Mutating a minibinder against an Lrp/AsnC ligand binding domain

The starting design was a 74-residue minibinder modelled with its strands lying against the strands and neighbouring loops of an Lrp/AsnC ligand binding domain-containing protein from Odinarchaeota yellowstonii.

Target: MTVVFMLVEVETGRIHDVLEKMKLIEGVKELYAITGPYDIIAKVSAKDMETVKNIVEKIHGIDGIVRTLSSIVLPF

Starting design: SKTVDAAIIERNGKEVSFYSDDDPDSDILLALLQKFIATGEEEEIKELDDATVTFSRVKIGEFTFYIGRMEKKN

Modelled complex:
Amino acid sequence: MTVVFMLVEVETGRIHDVLEKMKLIEGVKELYAITGPYDIIAKVSAKDMETVKNIVEKIHGIDGIVRTLSSIVLPF
Amino acid sequence: SKTVDAAIIERNGKEVSFYSDDDPDSDILLALLQKFIATGEEEEIKELDDATVTFSRVKIGEFTFYIGRMEKKN
């Protein structure tokens, strides 16, 4: 299993819309609305890094996202 | 304006990952982020002559996310 955390910045007023779209993506395991310079932290996991990268790219393509930042976490 | 981001991720108090933009200001931002970590505060906004720097701390289970952003002024 490969785990990545994503930090997601969303356009003002779009957080709920983006969260709902992210919930539908297989491999998005946990979603947290947060304060500070980013609006969402997502835990993304799949069996390998190529699959995780594809999920991250799907997330990045959601309308309403301004910026994303991904950081790889070591295996469990 | 220019935005530079950095993050440090800890697991049970030990750094396990980090992120910084590929930018000359990233070293400065990371140094300031380390100082923020030492404060124990949840958030901080620091006004510099040519930038606004924003820090936050988010705890999710065994992970702590320290997030920094430097926004350069014109």

Binder I60, F63, F65 and I67 covered a hydrophobic patch that included target F5, L7 and I41. Nearby, binder D5 and R69 formed salt bridges with target R67 and E9, respectively. All structures and effects on binding here came from computational prediction, and none was measured. Each step was compared with the best design so far, called the reference.

Step 1 was S17M/F65V. Binder S17, in strand 2, had hydrogen bonded to target S71 and the backbone of I72, while F65, in strand 5, rested on target F5 and I41. The pair was predicted to destabilize the complex severely. No reliable pose emerged, so any explanation is tentative: methionine may have crowded the target strand, or valine may have left the hydrophobic patch poorly covered.

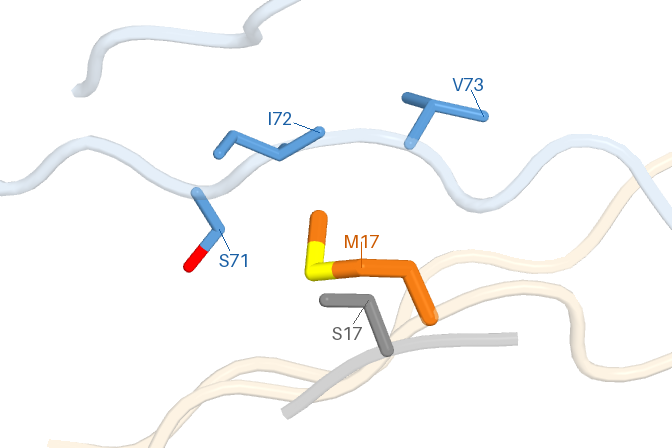
Binder S17M is shown near target S71, I72 and V73, with the old side chain gray, the new one orange and target residues blue. These views use one predicted model apiece and draw its polar contacts as dashes; the text goes by what most predictions agree on, which may be fewer bonds.

Step 2 tried D5F/E43L. In strand 1, binder D5 had touched and hydrogen bonded to target Y38 besides pairing with R67, and E43, in strand 3, had hydrogen bonded to target T35. The predicted effect was negative. The binder could not be placed with confidence, but neither new side chain could have supplied those polar bonds.

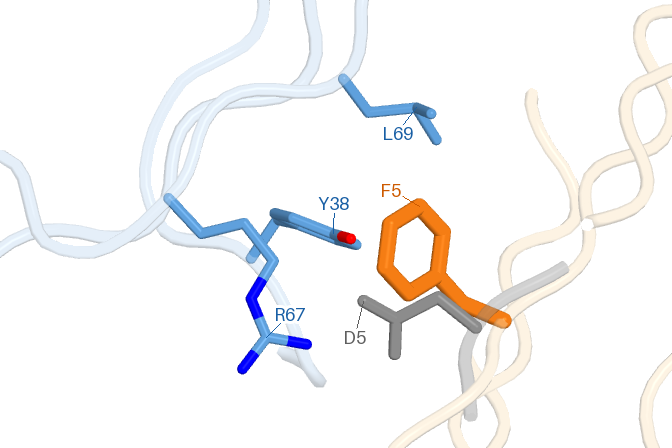
Binder D5F is shown with target Y38, R67 and L69.

Step 3, D5M/S17Y, replaced the binder's partner for target Y38 and R67 along with the serine beside target S71 and I72. This was expected to hurt binding. The pose was again uncertain, leaving lost polar bonds and the bulk of tyrosine as possible causes.

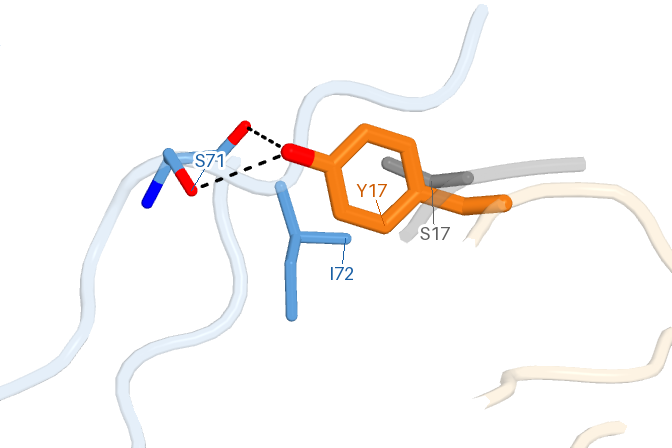
Binder S17Y is shown with target S71 and I72.

Step 4 combined Y19F/I60N/F63N. Binder Y19 had lain against target L69, I60 against Y32 and I41, and F63 against F5. The modelled interface deteriorated sharply, and no dependable pose remained. Tyrosine to phenylalanine removes only a hydroxyl, so the likelier problem was placing two polar asparagines on a hydrophobic surface.

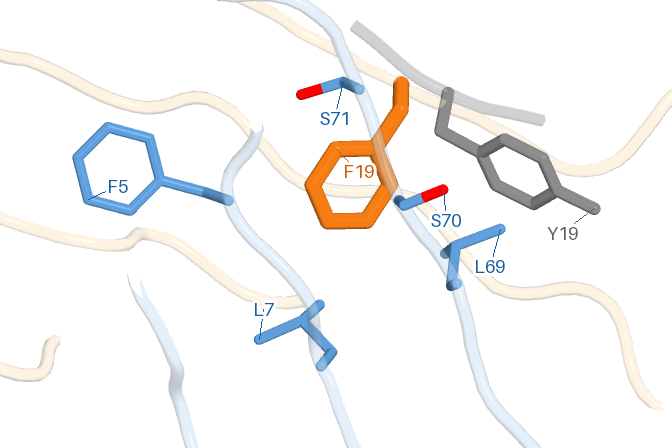
Binder Y19F is shown with target F5, L7, L69, S70 and S71.

In step 5, D5Q/I9A altered two residues of binder strand 1: the aspartate bound to target Y38 and R67, and an isoleucine that only grazed target S71. Predicted binding was reduced. Without a trustworthy pose, the loss of charge could not be separated from the loss of hydrophobic bulk.

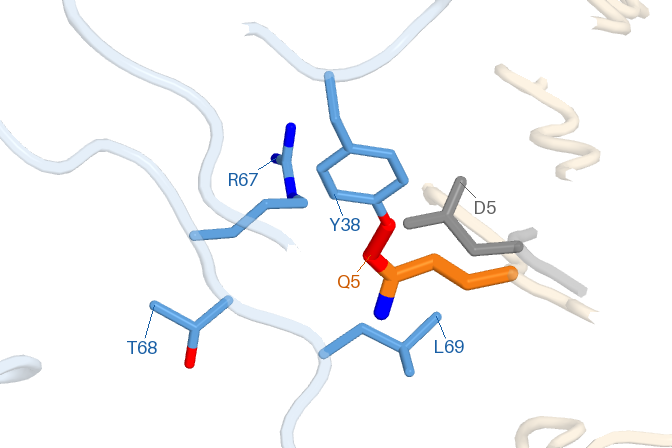
Binder D5Q is shown with target Y38, R67, T68 and L69.

Step 6 was S17A/T54V, affecting the serine's hydrogen bonds to target S71 and I72 and a strand 4 contact with target P37. Predicted binding was essentially unchanged. Both new residues made only faint contact, while binder D5 gained packing against target L69. The serine's bonds thus seemed dispensable when its replacement was small. The starting design remained the reference.

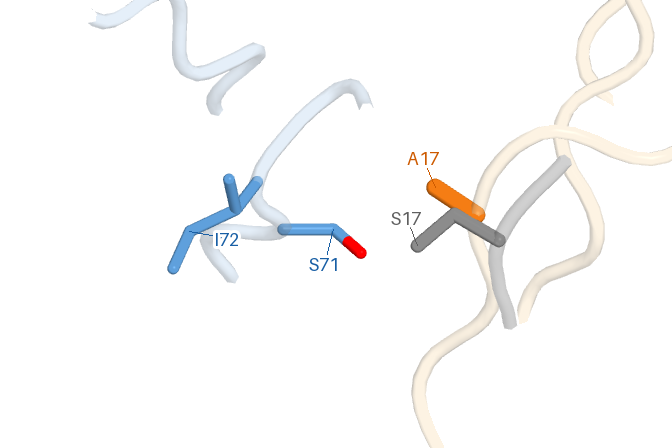
Binder S17A is shown with target S71 and I72.

Step 7 introduced S17G/G61K, removing the same serine beside target S71 and I72 and replacing a loop glycine that had no steady contact. The modelled interface improved, and this design became the reference. Binder K61 formed a salt bridge with target E30. G17 hardly touched the target, but its neighbour V16 now met target V73 and made a backbone hydrogen bond with L74. Binder I9 reached target F5, while the contacts of binder E43 with T35 and I67 with P37 disappeared. The new charge pair, a closer approach of the backbones, or both could explain the gain.

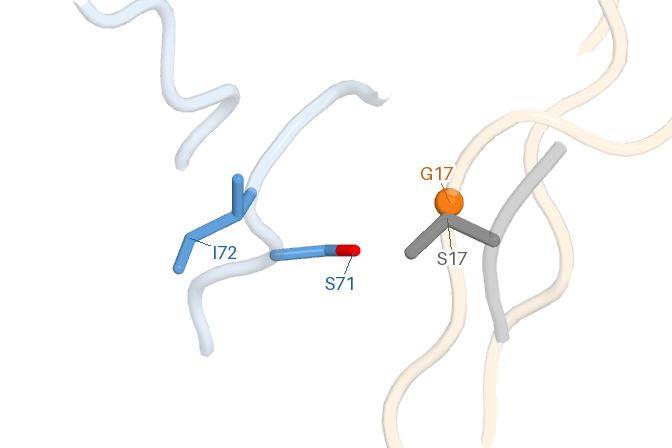
Binder S17G is shown with target S71 and I72.

Step 8 was F18I/Y19L/R69P. Binder F18 had made a backbone hydrogen bond to target S71, and Y19 had touched L69. Binder R69 had paired with target E9 and leaned on P37, though close to the like charge of R67. The predicted effect was strongly negative. L19 spread over target L69, S70 and S71, but I18 lost steady contact and P69 kept only P37. Besides removing the salt bridge, proline may have disturbed strand 5, since it lacks a backbone NH.

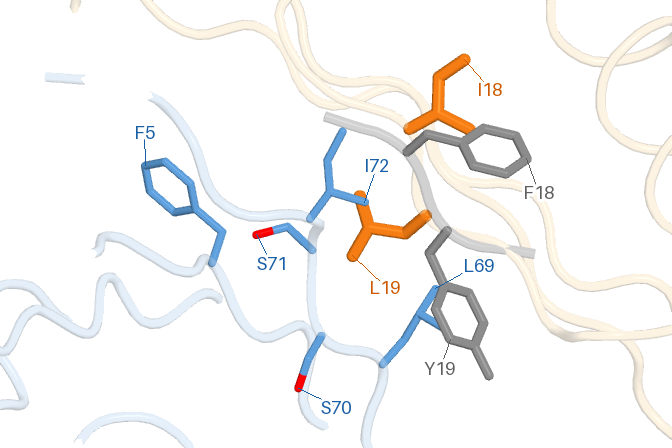
Binder Y19L and F18I are shown with target F5, L69, S70, S71 and I72.

Step 9 tested A7S/I60V. Binder A7, in strand 1, had brushed target L69, and I60, in strand 4, had covered Y32 and I41. These mutations were expected to hurt considerably. Binder S7 hydrogen bonded to target S71 and I9 packed there too, but F18 lost its backbone bond to that residue. V60, one carbon shorter than isoleucine, no longer reached target I41. Thinner hydrophobic packing and the lost backbone bond were both plausible causes.

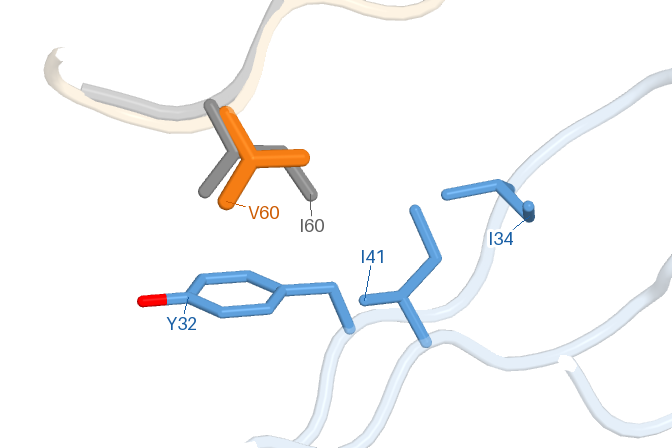
Binder I60V is shown with target Y32, I34 and I41.

Step 10, F18A/R69M, changed the residue whose backbone bonded to target S71 and the arginine that met E9 and P37. It was predicted to destabilize the complex greatly. Binder A18 retained the backbone bond, and M69 still touched target P37, but the salt bridge was gone. Binder T3 and D5 also lost packing on target R67 and Y38, respectively. With two different replacements now faring badly, the arginine's charge appeared valuable, although neither had been tested alone.

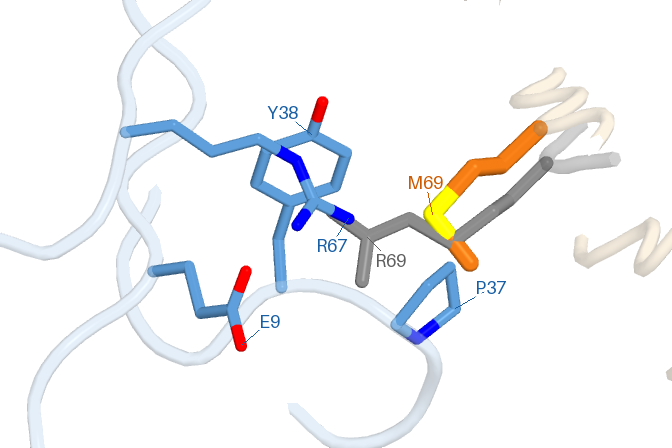
Binder R69M is shown with target E9, P37, Y38 and R67.

Step 11 made N12S/K14R at binder loop and strand 2 positions that lacked steady target contacts. The predicted effect was neutral, and the reference stayed. S12 remained free and R14 just reached target F76, as might be expected for conservative swaps at the rim.

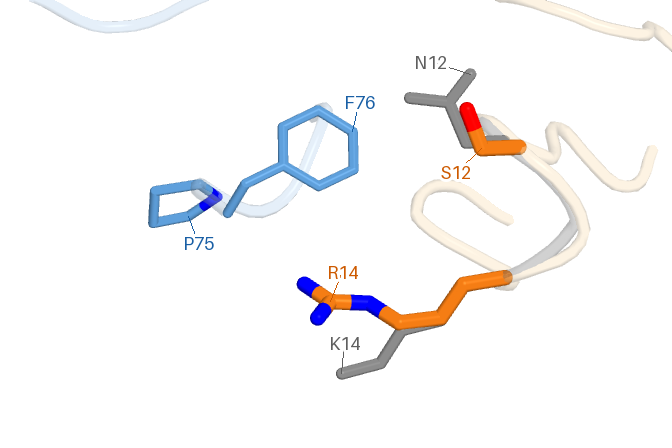
Binder K14R and N12S are shown with target P75 and F76.

Step 12 was T3I/F63Y, where binder T3 had rested on target R67 and F63 on target F5. Predicted binding improved, and both mutations entered the reference. Each residue kept its partner, so the contacts did not explain the gain. Isoleucine may suit the strand and the arginine's aliphatic stem, while tyrosine preserves the aromatic ring.

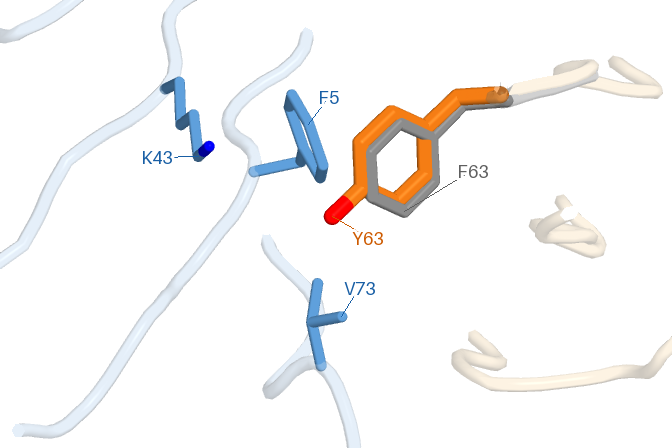
Binder F63Y is shown with target F5, K43 and V73.

In step 13, G17I/I60V enlarged the glycine that skimmed target S71 and I72 and shortened the isoleucine on Y32 and I41. The modelled interface deteriorated badly. Binder I17 packed on target V73, L74 and P75, and Y19 gained S71, but the backbone bonds from binder V16 and F18 both broke. V60 again missed target I41, and binder K61 traded its E30 salt bridge for contact with Y32. Bulk at position 17 may have pushed the backbones apart, consistent with the methionine and tyrosine results, though I60V was also suspect.

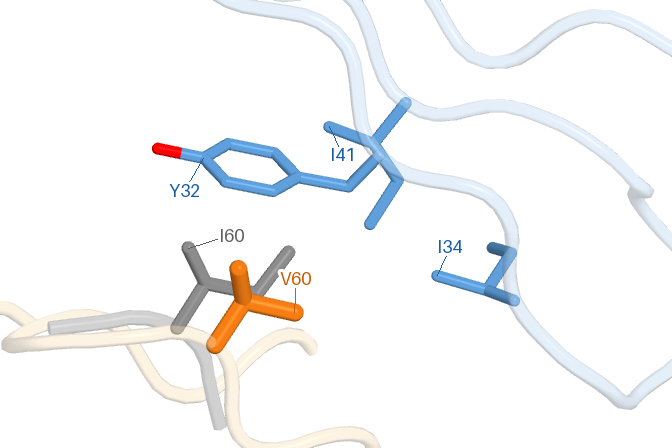
Binder I60V is shown with target Y32, I34 and I41.

Step 14 brought together A7L/F18A/S56K. Binder A7 and S56 had made only glancing contact with target L69 and P37, respectively, and F18 had bonded to S71 through its backbone. The combination was predicted to stabilize the complex and became the reference. Binder L7 packed against target L7 and L69, K56 touched and hydrogen bonded to target T35, and D5 gained L69. A18 kept the backbone bond. Better hydrophobic filling and the new polar contact probably contributed, and the tolerance of F18A here pointed to R69M as the trouble in step 10.

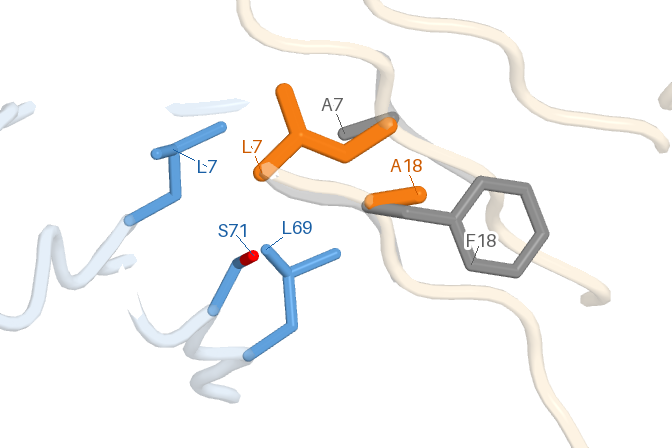
Binder A7L and F18A are shown with target L7, L69 and S71.

Step 15 was I3F/L7K/K61R. Binder I3 had touched target R67, binder L7 the target's L7 and L69, and K61 had paired with E30. The predicted effect was heavily negative, with no credible pose to inspect. Burying lysine among leucines seemed the likeliest cause, although the other mutations could have contributed.

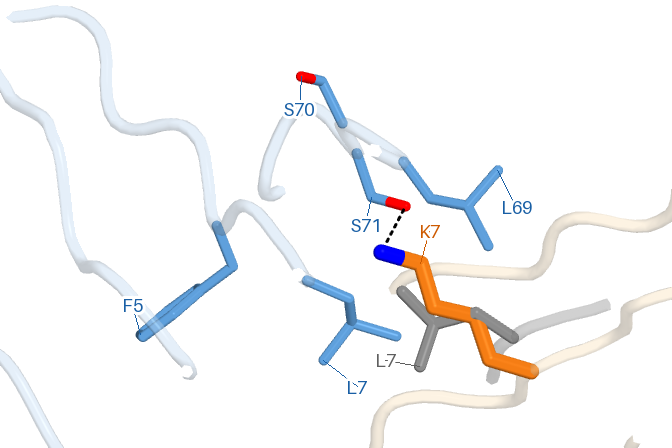
Binder L7K is shown with target F5, L7, L69, S70 and S71.

Step 16 tried D5Q/N12K/A18L. Binder D5 had engaged target Y38 and L69, N12 had grazed F76, and A18 had held the backbone bond to S71. Predicted binding stayed about level, so the reference was retained. Q5 kept the Y38 hydrogen bond and packed on target R67 and L69, L18 kept the backbone bond, and K12 made no steady contact. Binder R11 gained a bond to the backbone of target F76, Y19 reached S70, and T54 met P37. Glutamine was tolerable here, suggesting that step 5 reflected I9A or the earlier background.

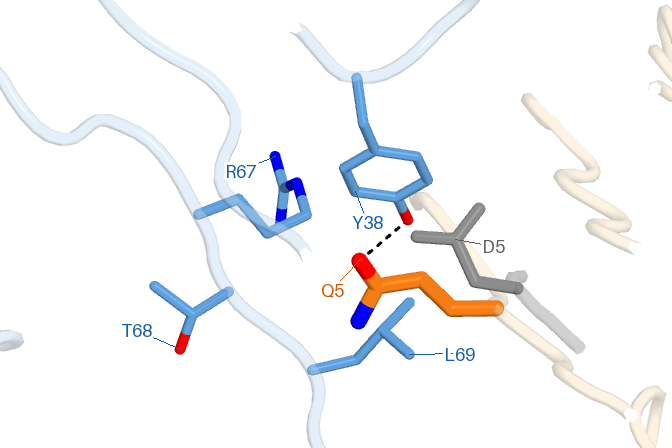
Binder D5Q is shown with target Y38, R67, T68 and L69.

The best design was that of step 14, carrying T3I/A7L/S17G/F18A/S56K/G61K/F63Y. Its interface was modelled with confidence, and its predicted binding was far better than at the start.

Final design: SKIVDALIIERNGKEVGAYSDDDPDSDILLALLQKFIATGEEEEIKELDDATVTFKRVKIKEYTFYIGRMEKKN

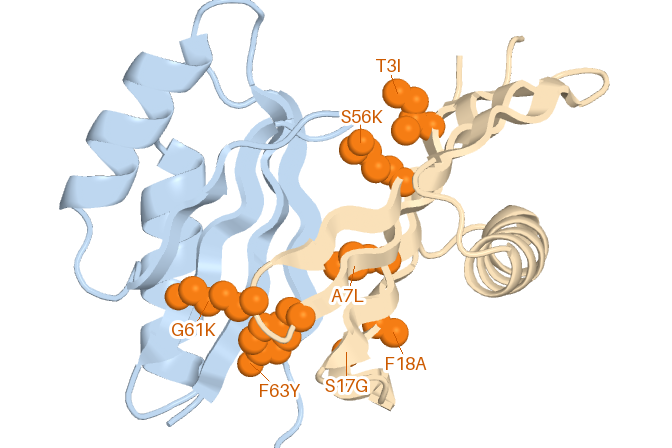
The final complex is shown with the target pale blue, the binder pale orange and side chains that differ from the start as orange spheres.

Since mutations always came in groups, the lessons for single positions are inferences. The predictions favored hydrophobic cover for target F5, L7, I41 and L69: leucine at binder position 7, isoleucine at 60 and 67, and aromatic rings at 63 and 65. Around that core they favored binder R69 facing target E9, K61 facing E30, K56 at T35, and a residue at position 5 able to hydrogen bond to Y38. Along target S71 to L74, they favored backbone bonds from binder positions 16 and 18, with a small residue at 17 and freedom in the side chain at 18. The changes to avoid, on these predictions, were bulk at binder position 17, shortening I60, removing the charge at 69, and putting small polar or charged side chains into the hydrophobic core.